# Reading a nanobody interface on an AraC family regulator

The target is an AraC family transcriptional regulator, possibly a single domain of it. The nanobody's site combines helical surfaces with neighbouring loops and strands.

Target sequence: MIKELEQFSIFGVSALTNAKFESDVKTSQIIPLWKNFHQILSTPSEIYSVYYDYKNTLDLENLEYKVCVGVKEKEKGEKVLIKEGKYMLFEDFGKPEIITPKLWQEIYKFFKNSNLQRKFETDFDFYTANKVQIYIGIKE

Starting nanobody: QLQLVESGGGLVQAGGSMRLSCAASGSISDYVMGWHRQAPGKQRELVAAIFNRKTYYDDSVKGRFTISRDNTKNTVYLQMNSLKVEDTAVYYCARLWSGPSPTDYWGQGTQVTVSS

Folding the sequences together gives this model.
Amino acid sequence: MIKELEQFSIFGVSALTNAKFESDVKTSQIIPLWKNFHQILSTPSEIYSVYYDYKNTLDLENLEYKVCVGVKEKEKGEKVLIKEGKYMLFEDFGKPEIITPKLWQEIYKFFKNSNLQRKFETDFDFYTANKVQIYIGIKE
Amino acid sequence: QLQLVESGGGLVQAGGSMRLSCAASGSISDYVMGWHRQAPGKQRELVAAIFNRKTYYDDSVKGRFTISRDNTKNTVYLQMNSLKVEDTAVYYCARLWSGPSPTDYWGQGTQVTVSS
């Protein structure tokens, strides 16, 4: 389902990573980023994980990007903008630890078989109670 | 590079049972491990997944299939009971990860054929 979003900010903690680092938990930058986030904020009701500052977008095995885990309310940490534009929404209910990678699998398959093109500006996961929503920026 | 090797497939009559195994060449304990299947002419679909003690099952297999793992052997299992002809597919083991680039690893698959 296509959504049009206005630009907004999240506030949180960021890390630089790449596809190779995230292929192994020992080199993952995302895992310690979430641990850091939880030390700063105990249990916010709404959490964003924003992927931005992409490099090497034509070679996904070498994709480089930043990740910010944060909240929409102004808190501690870095301000990151989620860019305005069109997004494809992927969502499901369930345990976020399982549902999030399940949805990312669906995203990879969808764009492999679609005429729609990823924009690679900002993409984000949005976590609420028992729901995961993933917004993928798409070209006009 | 992580390798995943499935085994345990074959021919079974409807109502029967079968256990699939997936041996990993490296650690799986901190990952979501999943079993997917692809029936002839259909897209590959997630059947079951496990992360720590949390599990997921597709509605079509709830109560009949059980995913489990042995982290000391780097092995994931899918126990399939009360098999139906509709369960006929190639079953793939996967190590799944989240993020803007595909970092998943897949096995080569094992055929399960359920005869009436």

The nanobody's CDR3 reaches toward target Y51, Y54, Y65, W104 and Y108, while CDR2 lies by target K95 to K102 and CDR1 by target V25 and P101. All structures and outcomes here come from prediction, not from experiment.

Each design is compared with the parent sequence, the best so far, and its substitutions carry forward only if it ranks higher. Target residues are always labelled as such; all others are the nanobody's.

## 1. W97R and P102G

This pair is predicted to impair binding greatly. W97 lies against target E22 and I31 and hydrogen-bonds to the former's backbone, while P102 rests on target L60 and Y108. Arginine and glycine merely graze the surface, so lost ring packing is a likely cause.

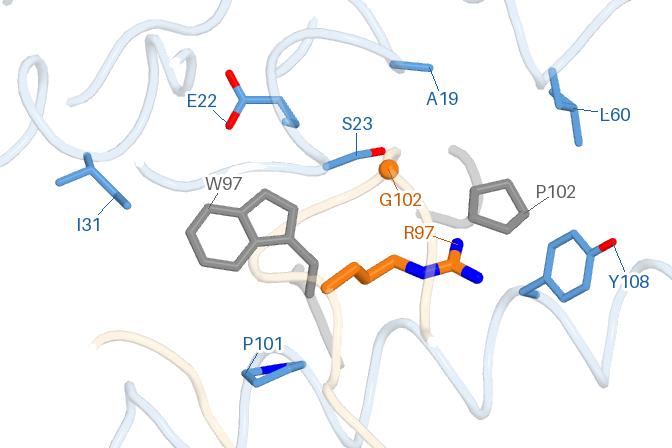
W97R and P102G near target E22, I31, L60 and Y108, with old side chains gray, new ones orange and target residues blue. The close-ups each come from a single predicted structure, whose polar contacts are dashed; the text follows the consensus of the predictions, so the two can differ.

## 2. P102G

Alone, P102G ranks lower. Glycine makes a backbone hydrogen bond to target Y108 but gives up proline's packing there and on target L60. Proline may also help by stiffening the loop.

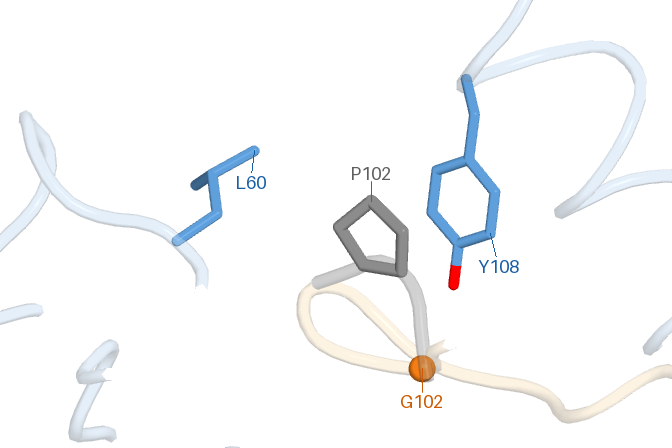
P102G beside target L60 and Y108.

## 3. T103Y

The T103Y design is expected to be a weaker binder. Tyrosine keeps threonine's contact with target A19 and adds target S23, but W97 leaves target I31. A local gain can come with a loss elsewhere.

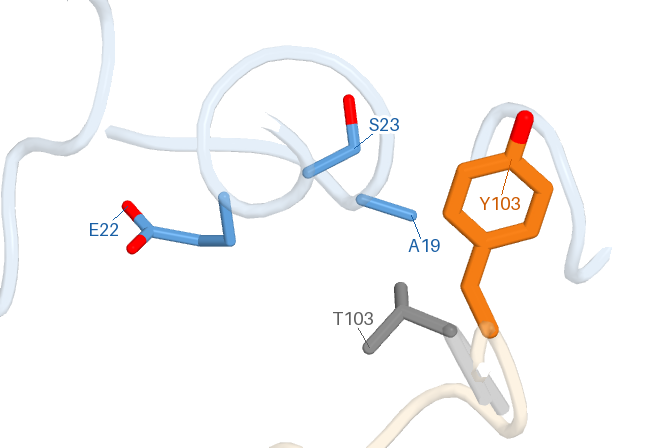
T103Y with target A19, E22 and S23.

## 4. S98G and G99L

Together, these substitutions rank far lower. Position 98 loses most of its contact with target W104. L99 keeps the backbone hydrogen bond to target Y108 and meets target E22 and I30, but P100 slips off target L63, suggesting a displaced loop.

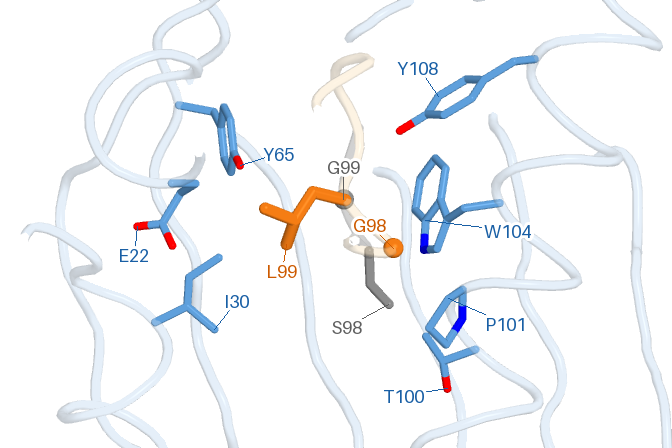
S98G and G99L among target E22, I30, W104 and Y108.

## 5. L96W and T103L

A much weaker binder is expected from this pair. Position 96 shifts from target Q105 to target P101, and position 103 adds target E22 and S23. Hydrogen bonds from R44 to target K109 and W97 to target E22 disappear, perhaps because the added bulk changes the nanobody's seating.

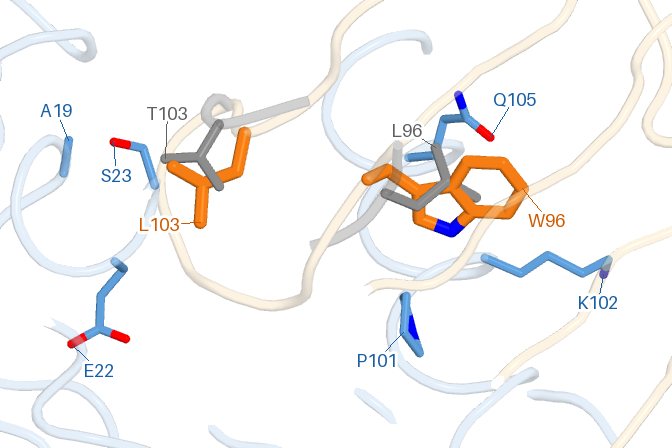
L96W and T103L with target A19, E22, S23, P101 and Q105.

## 6. G99Y

G99Y ranks far lower. The parent's glycine bonds through its backbone to target Y108, whereas the variant cannot be placed reliably. There may be no room here for a large side chain.

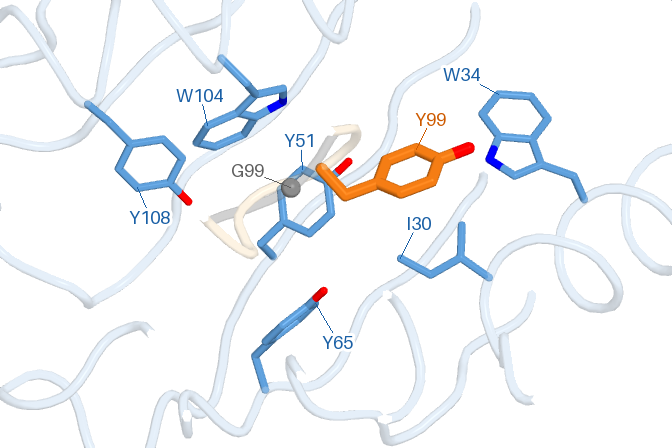
G99Y amid target Y51, Y65, W104 and Y108.

## 7. S101E

S101E is predicted to impair binding. Glutamate retains serine's contacts with target L63 and Y108, touches target A19 and hydrogen-bonds to target Y65, while W97 loses its bond to target E22. Partly burying a charge may cost more than the new contacts return.

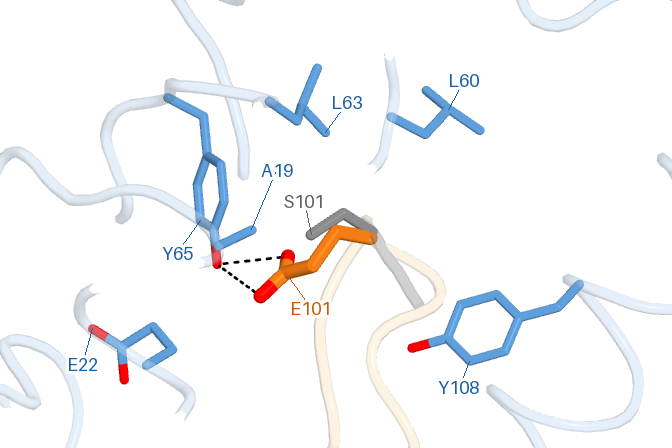
S101E near target A19, L63, Y65 and Y108.

## 8. R95N

R95N ranks higher and enters the parent sequence. Arginine's hydrogen bond to the backbone of target S23 goes, and asparagine makes no lasting contact. L96 now meets target P101 and the W97 backbone bonds to target Q105, but other hydrogen bonds vanish, so the contacts do not clearly explain the gain.

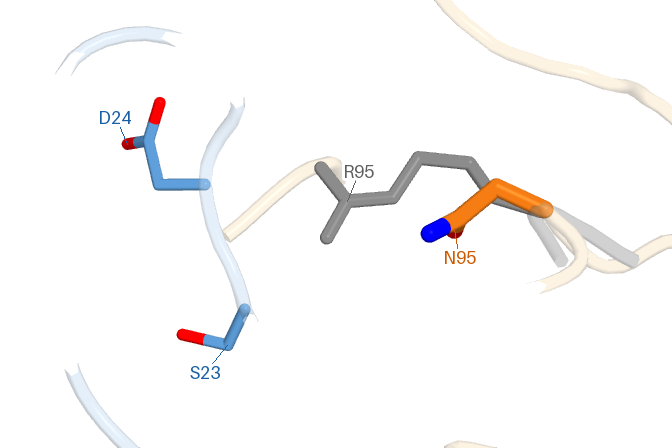
R95N beside target S23 and D24.

## 9. W97Y and P100D

This design is expected to be a far weaker binder. Y97 keeps target S23 but loses target E22 and Q105. D100 forms a salt bridge with target R118 and new hydrogen bonds, yet sits near the like-charged target D123. Repulsion and charge burial in proline's aromatic pocket may both contribute.

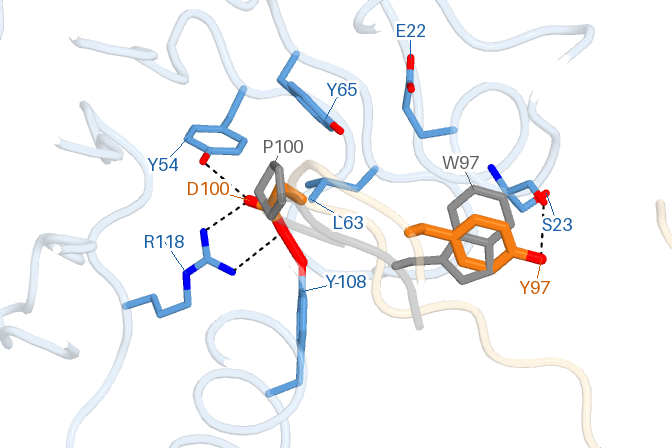
W97Y and P100D with target S23, Y54, Y65 and R118.

## 10. P100I

P100I is predicted to impair binding severely. Proline nestles against target Y51, Y54, L63 and Y65; with isoleucine, no dependable arrangement emerges. Hydrophobicity alone seems insufficient, pointing to proline's shape or backbone constraint.

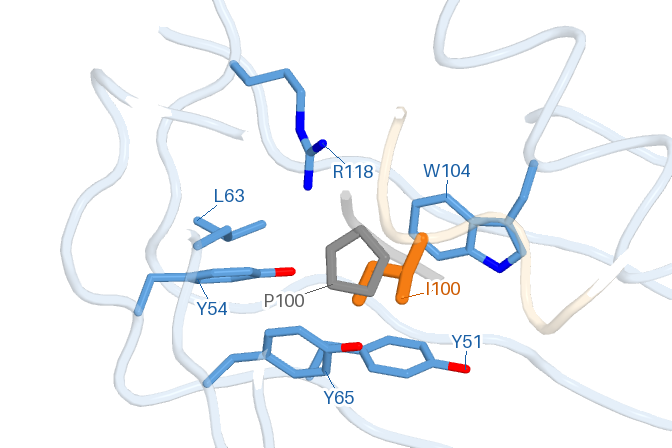
P100I among target Y51, Y54, L63 and Y65.

## 11. Y56I and S98Q

The combination ranks lower. I56 keeps target K102 and adds target I98, while Q98 keeps target W104 and adds target P101. These contacts leave the decline unexplained.

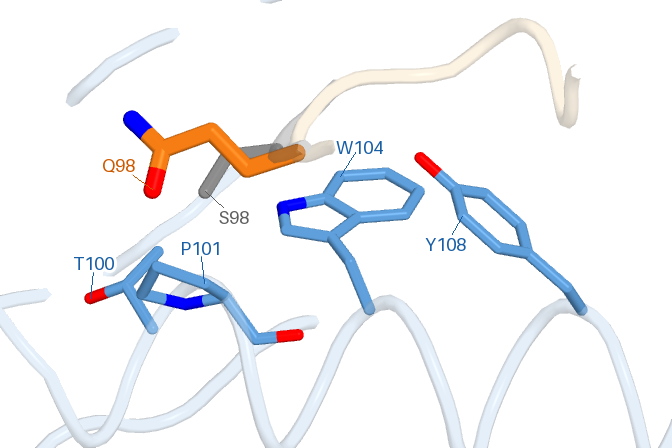
S98Q near target P101 and W104.

## 12. K54A and S101P

These substitutions are predicted to impair binding sharply. Alanine removes the salt bridge to target E97. Proline, lacking a backbone NH, loses serine's hydrogen bond to target Y108, and neighbouring P100 parts from target Y54 and R118. Either substitution could be responsible.

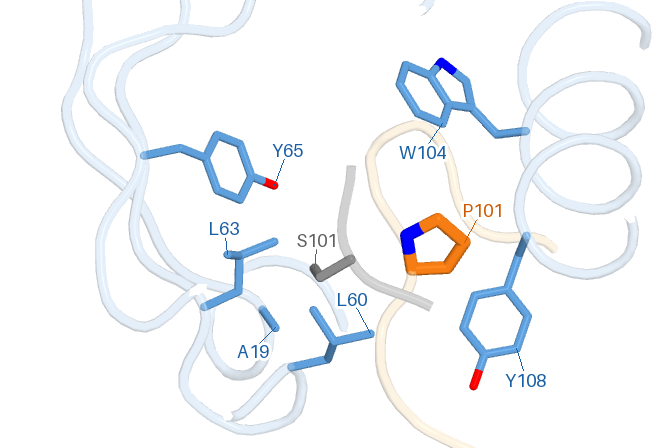
S101P with target A19, L63 and Y108.

## 13. Y56W and W97G

This design is expected to be a stronger binder, and both substitutions carry forward. W56 spans target I98 and K102, where the parent's tyrosine meets only the latter. G97 gives up packing on target E22 and S23 but keeps its backbone bond to target Q105. The ring at 97 appears dispensable here, though neither substitution can be credited alone.

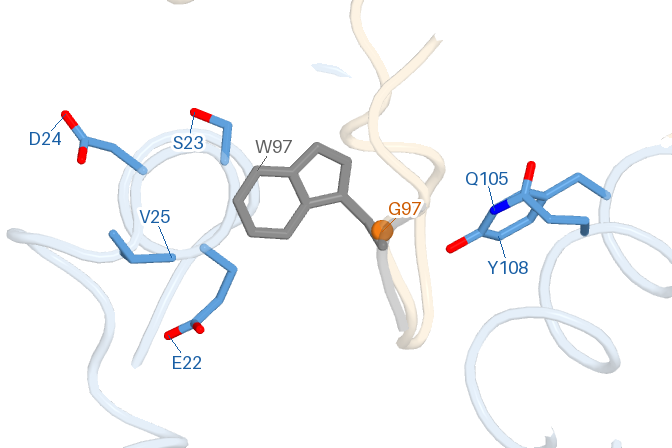
W97G near target E22, S23 and Q105.

## 14. W56Y and T103W

With this pair, the design ranks lower. Y56 touches the same residues as tryptophan. W103 keeps target E22 and S23 but loses target A19, and Y105 separates from target S23. The smaller ring at 56 or the rearrangement around 103 could be the cause.

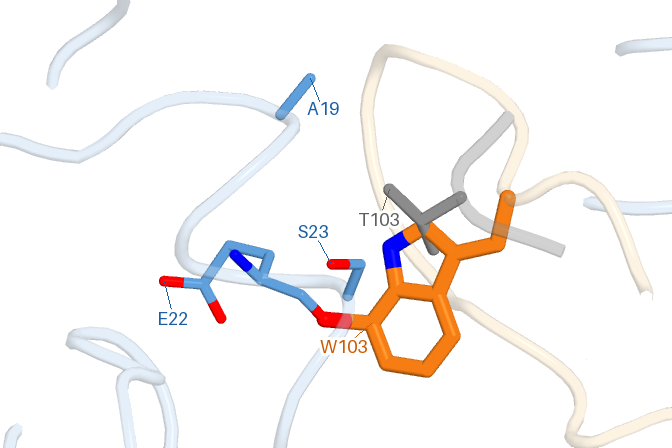
T103W beside target A19, E22 and S23.

## 15. G99L

On its own, G99L is expected to give a much weaker binder. Glycine's backbone bonds to target Y108, but the leucine variant has no trustworthy placement. With designs 4 and 6, this suggests the loop needs glycine's small size or backbone freedom.

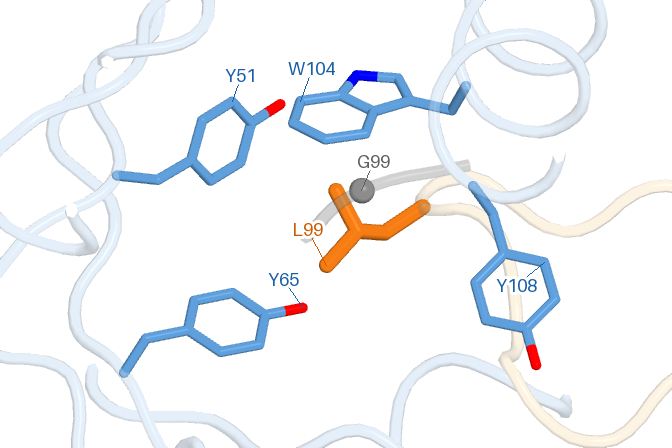
G99L among target Y51, Y65, W104 and Y108.

## 16. W56Q and P100K

This pair ranks far lower. It replaces tryptophan against target I98 and K102 and proline in the aromatic pocket, and the resulting complex is too uncertain to read. Lysine plausibly suits that pocket poorly, though W56Q may contribute.

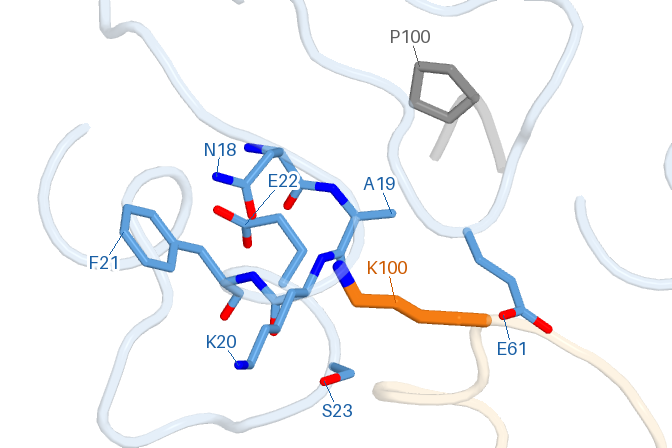
P100K, with the variant laid onto the parent's pose, near target N18 to S23 and E61.

## 17. N95R and T103W

Together these are predicted to improve binding, giving a new parent sequence. R95 regains the hydrogen bond to the backbone of target S23. W103 covers target A19, E22 and S23, as threonine does. P100 gains target W104, although S101 loses its bond to target Y108. Given designs 8 and 14, the value of each residue seems to depend on the surrounding sequence.

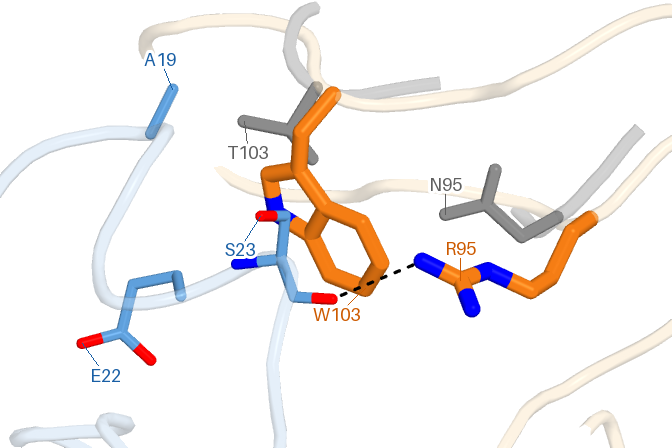
N95R and T103W with target A19, E22 and S23.

## 18. V32I and W103Y

This design ranks far lower. In the parent, V32 touches target P101 and W103 covers target A19, E22 and S23. The variant yields no reliable complex, so contacts cannot show which substitution matters.

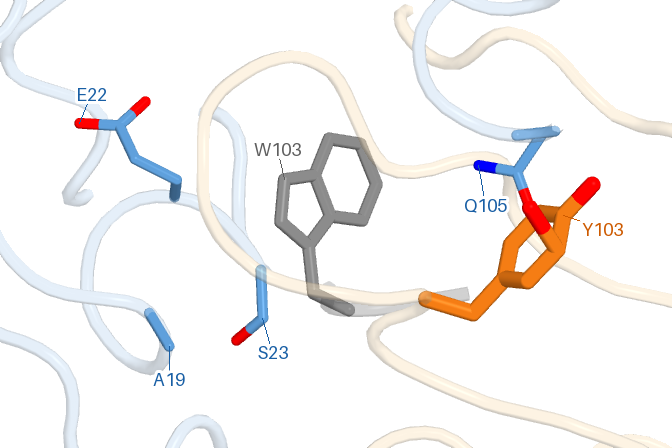
W103Y near target A19, E22, S23 and Q105.

## What the target wants

Design 17 is the best overall and is expected to be a far stronger binder than the start. It carries Y56W, W97G and T103W, with position 95 back to arginine.

Final nanobody: QLQLVESGGGLVQAGGSMRLSCAASGSISDYVMGWHRQAPGKQRELVAAIFNRKTWYDDSVKGRFTISRDNTKNTVYLQMNSLKVEDTAVYYCARLGSGPSPWDYWGQGTQVTVSS

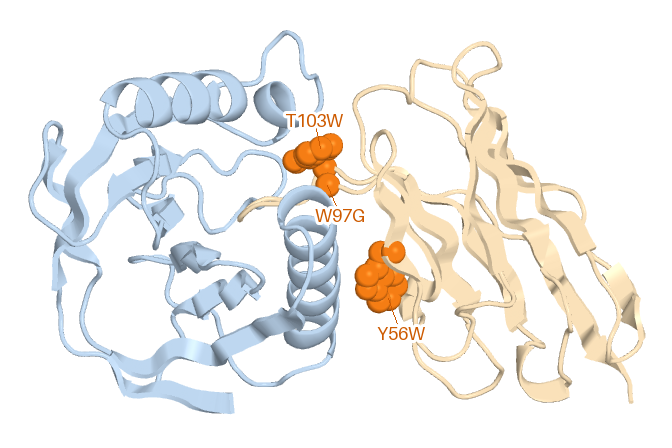
The final complex, with the target pale blue, the nanobody pale orange and side chains that differ from the start as orange spheres.

The predictions favor a compact CDR3 tip: G99 bonding to target Y108, P100 among target Y51, Y54, Y65 and W104, and P102 against target Y108. Serine remains preferred at 98 and 101, though 98 changes only in paired designs.

Around the tip, they favor W56 over target I98 and K102 together with G97, and W103 over target A19, E22 and S23 together with R95, while retaining the salt bridge from K54 to target E97. These preferences rest on combinations and may not transfer singly.

They disfavor bulk at 99, replacing proline at 100 or 102, and charge at 100 or 101, even when the new side chain adds contacts.